# Side-chain changes in a minibinder against UPF0342 protein GX863_00470

A lone tyrosine, on a loop near the end of the target chain, stood out in an otherwise mostly helical binding site. The target was UPF0342 protein GX863_00470 from Bacillota, and the binder was a 71-residue minibinder that met it with two helices.

Target sequence: MATYDKAYELARELKESEEYKEYQKAKQAIQANEAAMSILRDFREKQIRLEMDLLSGKEPDEKAKEEMQKLTDLVNMHGEVKRFMDAERRILIVMSDIQRILTGALNLLDYNR

Starting binder sequence: ESLLEKSKRMRSVAESLFEEVEELEEEVEEEGEETEDVKKKRAEIILKSDLAAGMLKYVIKWNLATIAENL

Predicted structure:
């Protein structure tokens, strides 16, 4: 019972956090801008390729890095895209840290039956 | 490779990328001028920060899947 009360308090704190508020504002701003959304989708498409390589244990090649550098220049020129990417990163870090605290304290990852 | 092993590897990759970003940010702050080297470092900061965030997304998903399998 007290555990669930604390979980609801955490959710309330997260909704009031600067990370969550900025994420919501940045999301609304980019969704209202089709040019920014197009840039974001292009960036995500190429990012997925790099992520797939890293997931398979491979390092990204230099050509892929060069293509991403050109896209990062475009992102820097479109503030709404940069704002959303920064906000998304910040909330993901928060969520990852919370998960790490809970799973580390409870050893939920160490047993597979 | 198990989901837990993938998760640990990806978190290590993300942490390494964030450390590189911190070093780059310090170098950019110390330069004080917008040279070609600083512009390249700013682009690298964005790339590595976003890749690290993407890796954390997989870590969260795989840890939840591991917990579900254990319970």
């Amino acid at each position: 019972m007290a555990t669930y009360d604390k979980a609801y308090e955490l959710a309330r704190e997260l909704k009031e956090s600067e990370e969550y508020k900025e994420y919501q504002k940045a999301k609304q701003a980019i969704q209202a801008n089709e040019a920014a959304m197009s840039i974001l989708r292009d960036f995500r498409e190429k990012q997925i390729r790099l992520e797939m390589d890293l997931l398979s244990g491979k390092e990204p090649d230099e050509k892929a890095k060069e293509e991403m550098q050109k896209l990062t220049d475009l992102v820097n020129m479109h503030g709404e895209v940069k704002r959303f990417m920064d906000a998304e990163r910040r909330i993901l870090i928060v969520m990852s840290d919370i998960q790490r605290i809970l799973t580390g304290a409870l050893n939920l990852l160490d047993y597979n039956r | 490779e198990s989901l837990l092993e993938k998760s640990k590897r990806m978190r290590s990759v993300a942490e390494s990328l964030f450390e590189e970003v911190e070093e780059l940010e310090e170098e950019v702050e110390e330069e004080g001028e917008e040279t070609e080297d600083v512009k390249k470092k700013r682009a690298e900061i964005i790339l590595k920060s976003d890749l690290a965030a993407g890796m954390l997304k997989y870590v969260i998903k795989w840890n939840l899947a591991t917990i579900a399998e254990n319970l």

Binder helix 2 supplied most of the starting interface, reaching across the target's helices to the loop carrying that tyrosine, Y111. Structures and outcomes were computed rather than measured, with the effect of each change inferred from how a predictive model rated the interface. Each design was made from, and compared with, the best so far, called the incumbent.

## Design 1: L51E+G54R+L56P

L51E+G54R+L56P ranked far worse than the start. The model could not place this variant reliably, leaving only the old contacts to interpret. In binder helix 2, L51 had rested against target L50, and L56 against target I93 and S96, while G54 had grazed target Q47 and E51. A charge at a nonpolar contact and a proline within a helix were both plausible causes.

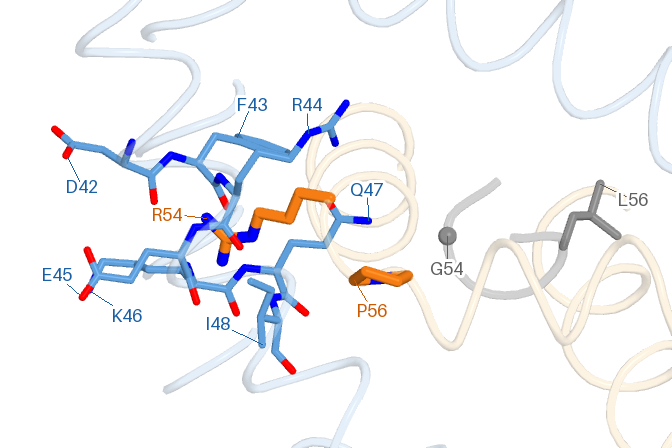
G54R and L56P laid onto the earlier pose near target F43, R44 and Q47, with old side chains gray, new ones orange and target residues blue. The close-ups each come from a single predicted structure, whose polar contacts are dashed; the text goes by what most predictions agree on, which may be fewer bonds.

## Design 2: M10A+V13I

With M10A+V13I, predicted affinity rose sharply, and this design became the incumbent. In binder helix 1, M10 had leaned on target L55, which alanine only brushed. V13 had lacked a steady partner, whereas isoleucine reached target L54 and L55. Moving bulk about a turn along the helix may have fitted these leucines better, though neither change was tested alone.

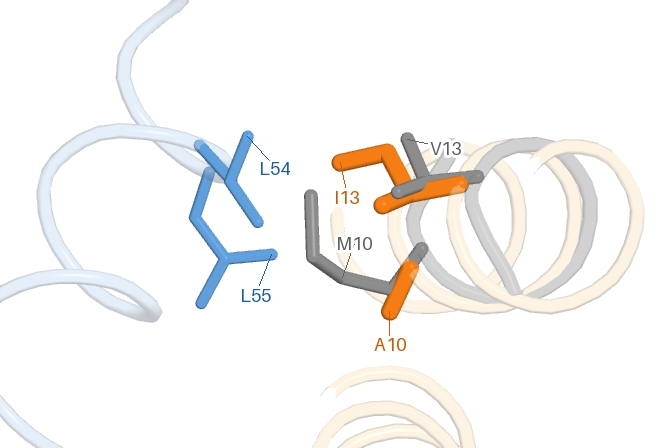
V13I and M10A beside target L54 and L55.

## Design 3: A10I+K57R

A10I+K57R came out far behind in the prediction. Binder I10 regained contact with target L55 while binder I13 lost it. In helix 2, R57 formed a salt bridge with target E51 in place of the lysine's bridge to target E88, and binder D50 lost target F43 and R44. Either crowding at position 10 or the rearranged charge pairs could have been responsible.

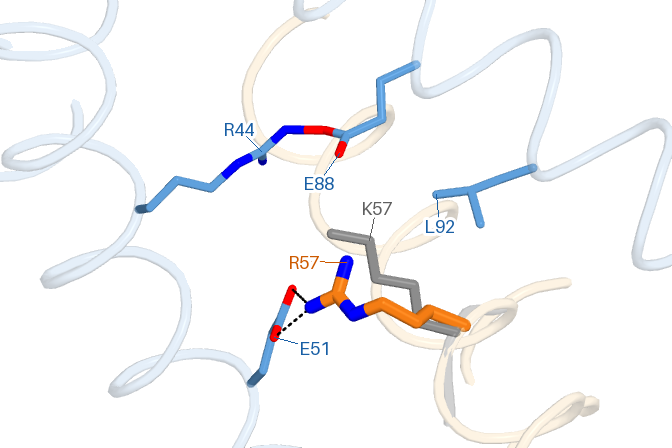
K57R among target R44, E51, E88 and L92.

## Design 4: G54R+M55E+I67M

By the model, G54R+M55E+I67M was much less likely to bind. Binder R54 gained a salt bridge to target E51, but E55 gave up the methionine's contacts with target E51 and L55, and M67 kept target L108 while losing L109. Replacing a nonpolar side chain with an acid beside a target glutamate was one likely cost.

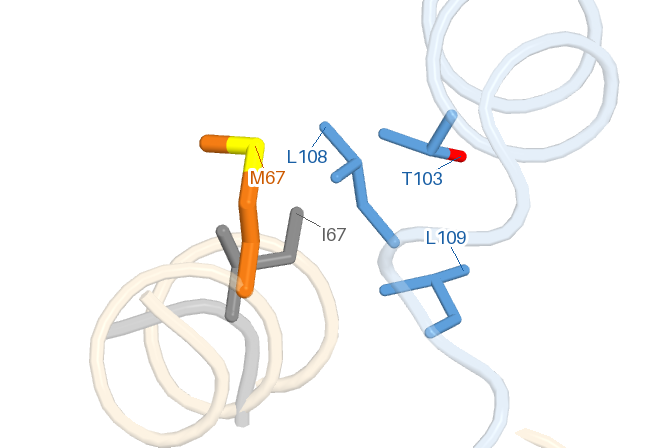
I67M near target T103, L108 and L109.

## Design 5: E25K+D50S+I60M

E25K+D50S+I60M ranked better, and all three changes were carried forward. Binder S50 stayed against target F43 and shed both the aspartate's salt bridge to target R44 and its close approach to target E88. Relief of that acid-to-acid repulsion may have helped. Binder M60 added target L92 to the isoleucine's contacts, while position 25 in helix 1 had no steady partner before or after.

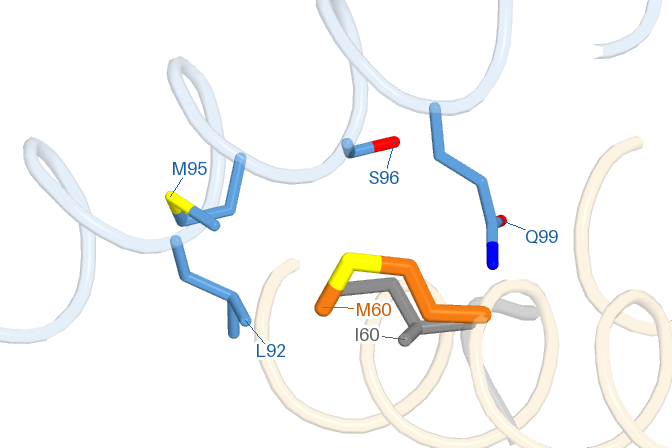
I60M with target L92, M95, S96 and Q99.

## Design 6: R9V+A10Q+A53K

Predicted affinity fell steeply with R9V+A10Q+A53K, and no dependable arrangement of the complex emerged. Binder R9 had hydrogen-bonded to the backbone of target L55, with A10 close by, and binder A53 had sat against target R89. Lysine beside that arginine could have brought repulsion, and glutamine could have crowded position 10.

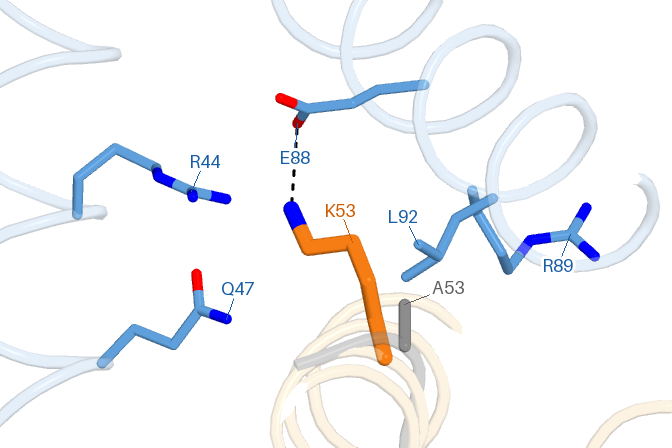
A53K amid target R44, Q47, E88, R89 and L92.

## Design 7: M55V+M60T

M55V+M60T was predicted to be harmful. Binder M55 had covered target E51, L54 and L55, a surface the shorter valine hardly reached. Binder T60 held on to target Q99 but lost L92, M95 and S96. Both changes reduced nonpolar contact and put β-branched residues into helix 2, where they are generally less favorable, so either could have contributed.

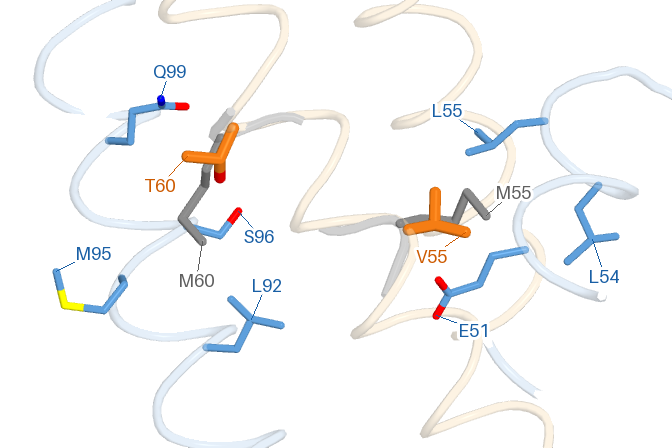
M60T and M55V with target E51, L54, L55, L92, M95, S96 and Q99.

## Design 8: A10V+L17V+L56M

A10V+L17V+L56M ranked far worse. Binder V10 met target L55 while binder I13 lost target L54 and L55, echoing design 3 and again suggesting crowding. Binder V17 lost a faint contact with target L54, and M56 only skimmed target L92 and S96, where leucine had nestled against these and I93. The penalty may have been shared.

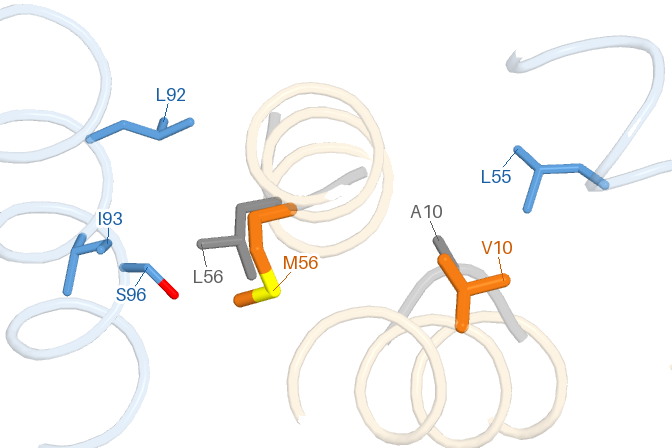
L56M and A10V near target L55, L92, I93 and S96.

## Design 9: L47W+G54S+M60I

L47W+G54S+M60I came out ahead in the prediction and became the incumbent. Where binder L47 had touched only target M68, tryptophan spread across target F43, L50, K65 and M68, a largely nonpolar patch that seemed suited to a broad ring. Binder S54 added a hydrogen bond to target E51, and position 60 returned to isoleucine, releasing target L92. Both the ring and the hydroxyl were plausible sources of the gain.

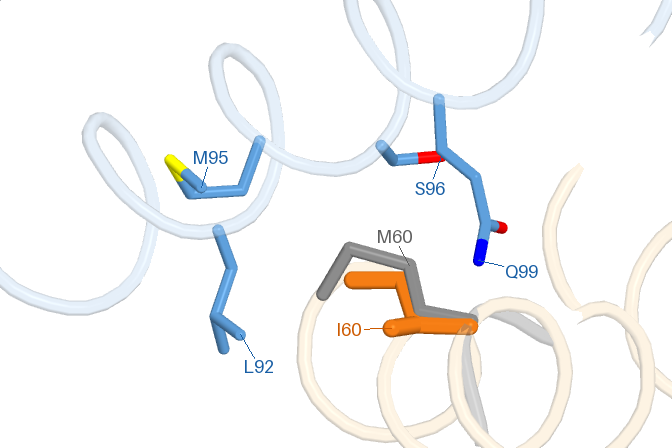
M60I beside target L92, M95, S96 and Q99.

## Design 10: A43L+A65E+T66I

A43L+A65E+T66I left predicted affinity about level, so the incumbent stayed. In binder helix 2, L43 added target D73 to the alanine's contact with target T72. Binder I66 met target L109 as threonine had, and position 65 remained without a partner. Leucine probably gained little by reaching a charged side chain.

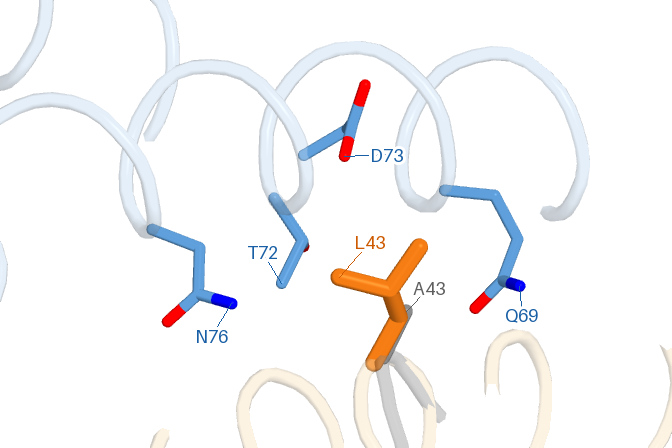
A43L near target Q69, T72, D73 and N76.

## Design 11: R42K+A43L+N63D

R42K+A43L+N63D was predicted to be harmless, but offered no gain and was not kept. Binder D63 lost the asparagine's hydrogen bond to target Q99 while staying against target L109. Binder L43 again reached target D73, and position 42 made no steady contact. The lost bond appeared dispensable, unless gains elsewhere had offset it.

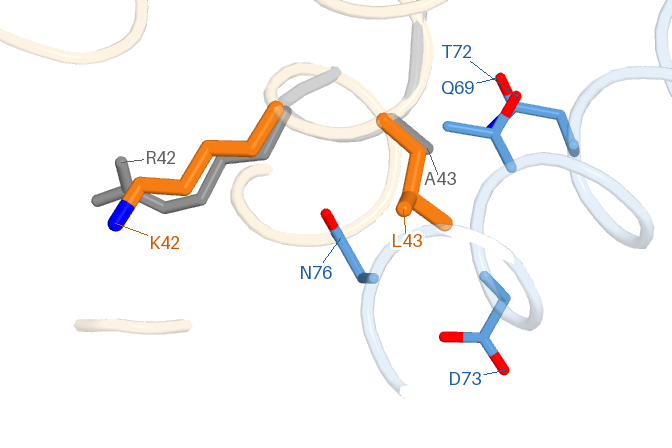
A43L and R42K with target Q69, T72, D73 and N76.

## Design 12: M55R+W62M

The model made M55R+W62M far less likely to bind. Binder R55 retained the methionine's partners and added a salt bridge to target E51, but M62 lost the tryptophan's contact with target L55. In binder helix 1, R9 and I13 also let go of that leucine. The new charge pair apparently could not make up for loosening the cluster around target L55.

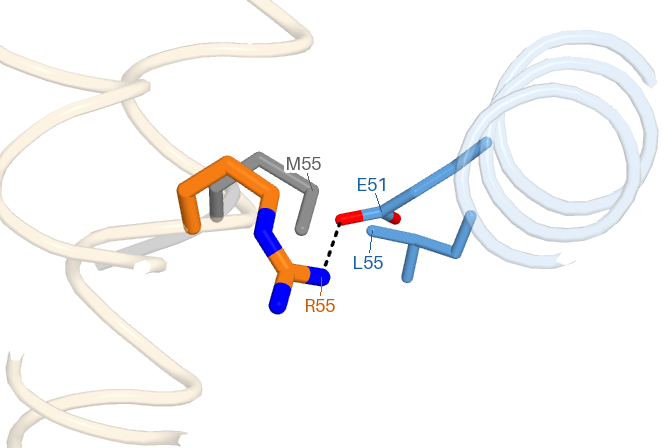
M55R beside target E51 and L55.

## Design 13: R11E+I60T+N63S

R11E+I60T+N63S ranked about the same as the incumbent and was set aside. Binder E11 formed a salt bridge with target R100, which the arginine had only grazed. The smaller T60 and S63 largely withdrew from target Q99 and their other partners. Better charge matching may have balanced those losses, or these positions may simply have been tolerant.

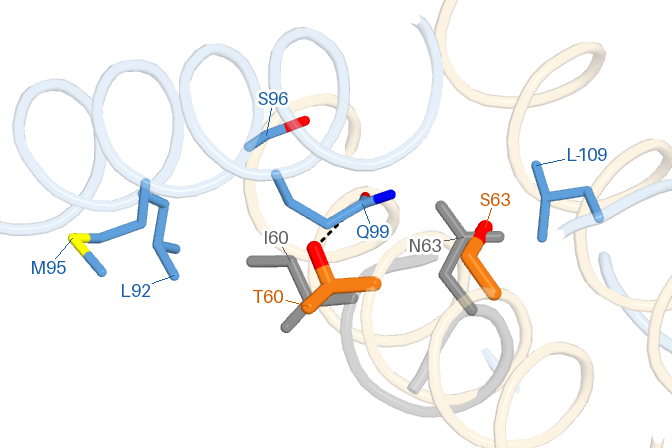
I60T and N63S near target L92, M95, S96, Q99 and L109.

## Design 14: R9W+I46L+T66Y

Predicted affinity hardly moved with R9W+I46L+T66Y, and the incumbent held. Binder W9 preserved the hydrogen bond to the backbone of target L55 and also lay against that residue. Binder L46 kept target T72 and K82, and Y66 kept target L109, although binder N70 lost its hold on the loop. Each replacement seemed able to do its predecessor's job.

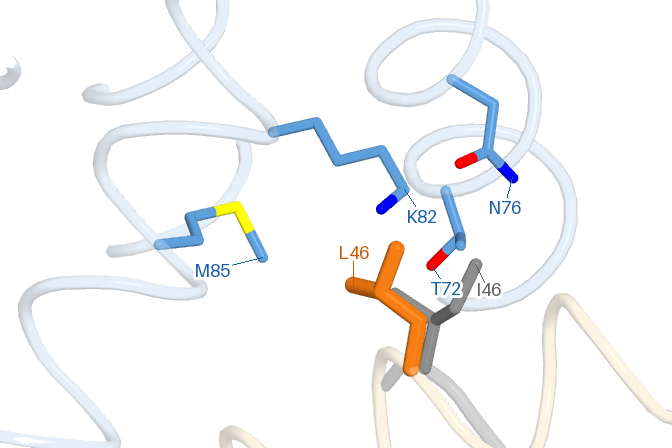
I46L among target T72, N76, K82 and M85.

## Design 15: K40E+S50N

K40E+S50N came out even in the prediction and was not carried forward. Binder E40 made a backbone hydrogen bond with target Q69, which lysine had scarcely touched. Binder N50 exchanged target F43 for M85 and bonded to target Q47 through the backbone, suggesting that another small, neutral polar residue could serve here.

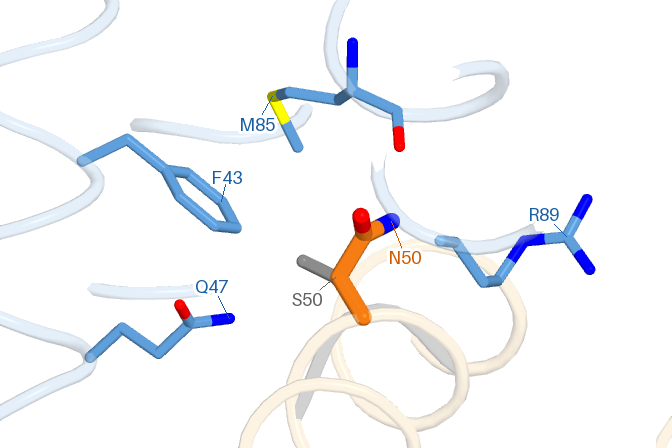
S50N with target F43, Q47, M85 and R89.

## Design 16: A43T+S54R+I60L

A43T+S54R+I60L was, by the model, about as likely to bind as the incumbent, which stayed. Binder T43 hydrogen-bonded to target D73, and L60 kept the isoleucine's contacts. Binder R54 replaced the serine's hydrogen bond with salt bridges to target E51 and E88, perhaps offset by its closeness to target R44. Its tolerance here suggested that the accompanying changes had driven the losses in designs 1 and 4.

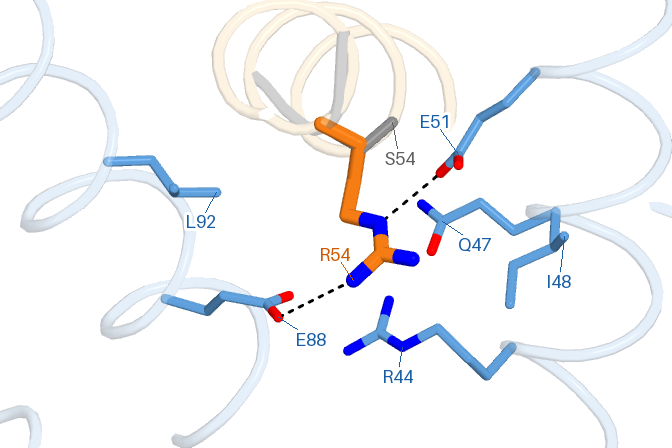
S54R amid target R44, Q47, E51 and E88.

## Design 17: L51F+I67V

With L51F+I67V, predicted affinity fell. Binder F51 kept target L50 but traded target E51 and L54 for Q47, and binder W47 lost its own contact with target L50. Binder V67 reached target L108 but no longer L109. Competition between neighboring aromatic rings, or shorter reach toward the loop, could have explained the decline.

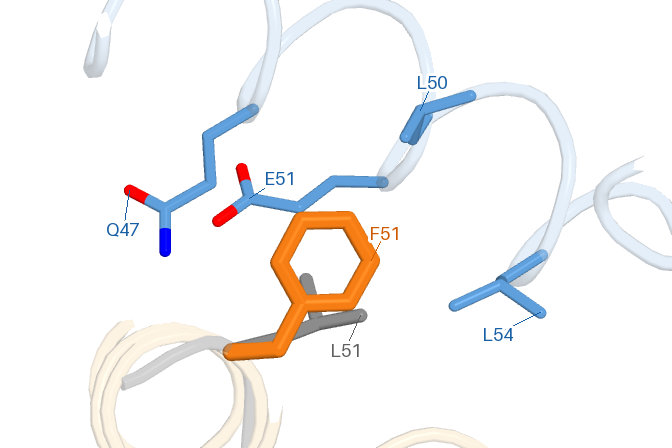
L51F beside target Q47, L50, E51 and L54.

## Design 18: I13V+A43V+S50N

I13V+A43V+S50N was predicted to be roughly neutral and was not adopted. Binder V13 kept target L54 but lost L55, V43 added target Q69, and N50 exchanged target F43 and Q47 for M85. The tolerated return to valine at position 13 hinted that M10A had mattered more in design 2, although the other changes could have masked a cost.

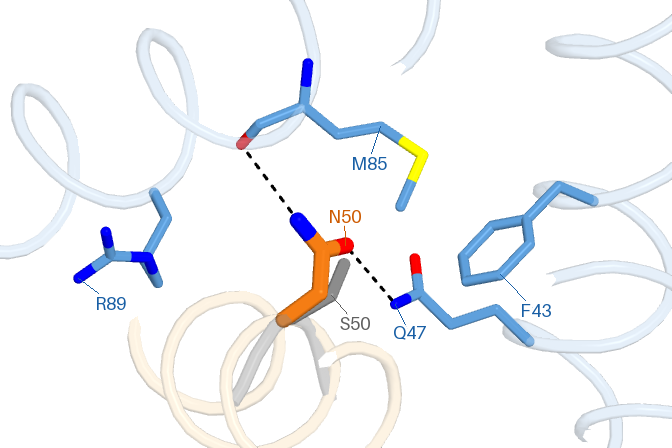
S50N near target F43, Q47, M85 and R89.

## Design 19: A43L+T66I

A43L+T66I ranked about level with the incumbent and did not replace it. Binder L43 touched target T72 and D73, and I66 stayed on target L109, which binder L4 and I67 lost. Binder E44 and W47 gained hydrogen bonds with target Q69. As in design 10, added contact with this polar stretch brought no evident net benefit.

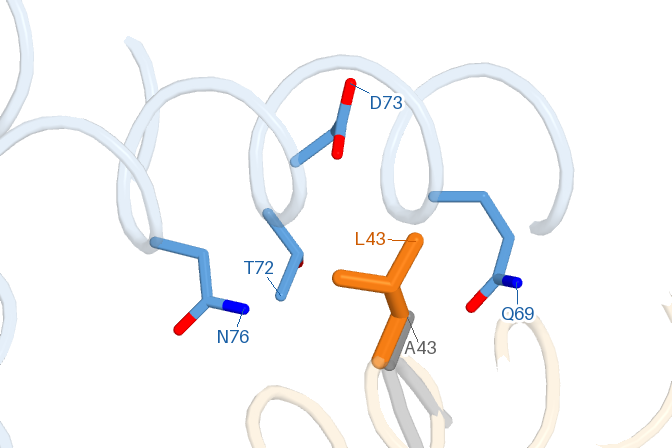
A43L beside target Q69, T72, D73 and N76.

## The resulting sequence

Design 9 was the best overall and ranked far better than the start, with a confidently predicted interface. It carried M10A+V13I+E25K+L47W+D50S+G54S.

Final binder sequence: ESLLEKSKRARSIAESLFEEVEELKEEVEEEGEETEDVKKKRAEIIWKSSLAASMLKYVIKWNLATIAENL

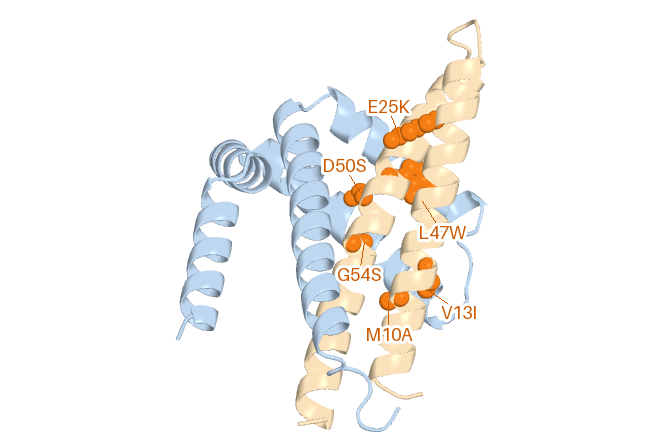
The whole final complex, with the target pale blue, the binder pale orange and the side chains that differ from the start as orange spheres.

## What this target wants from a binder

The predictions favored a close nonpolar fit around target L54 and L55: alanine at binder position 10, isoleucine or possibly valine at 13, methionine at 55 and tryptophan at 62. Elsewhere on binder helix 2, they favored a broad aromatic at 47 against target F43, L50 and M68, leucines at 51 and 56, and isoleucine at 67 beside the target loop. Small, neutral polar side chains suited binder position 50 near target Q47, and a hydrogen-bond donor suited position 54 near target E51. Binder positions 43, 46, 60, 63 and 66 accepted alternatives. Because changes always came in groups, each of these preferences remained an inference.

The predictions argued against anything larger than alanine at binder position 10, charged or shortened replacements for M55, and loss of the W62 ring. Glutamate or phenylalanine at binder position 51, lysine at 53, and proline or methionine at 56 likewise appeared only in designs that ranked worse. New salt bridges did not rescue designs that loosened the fit around target L54 and L55, so the predictions favored preserving that fit before adding charge pairs.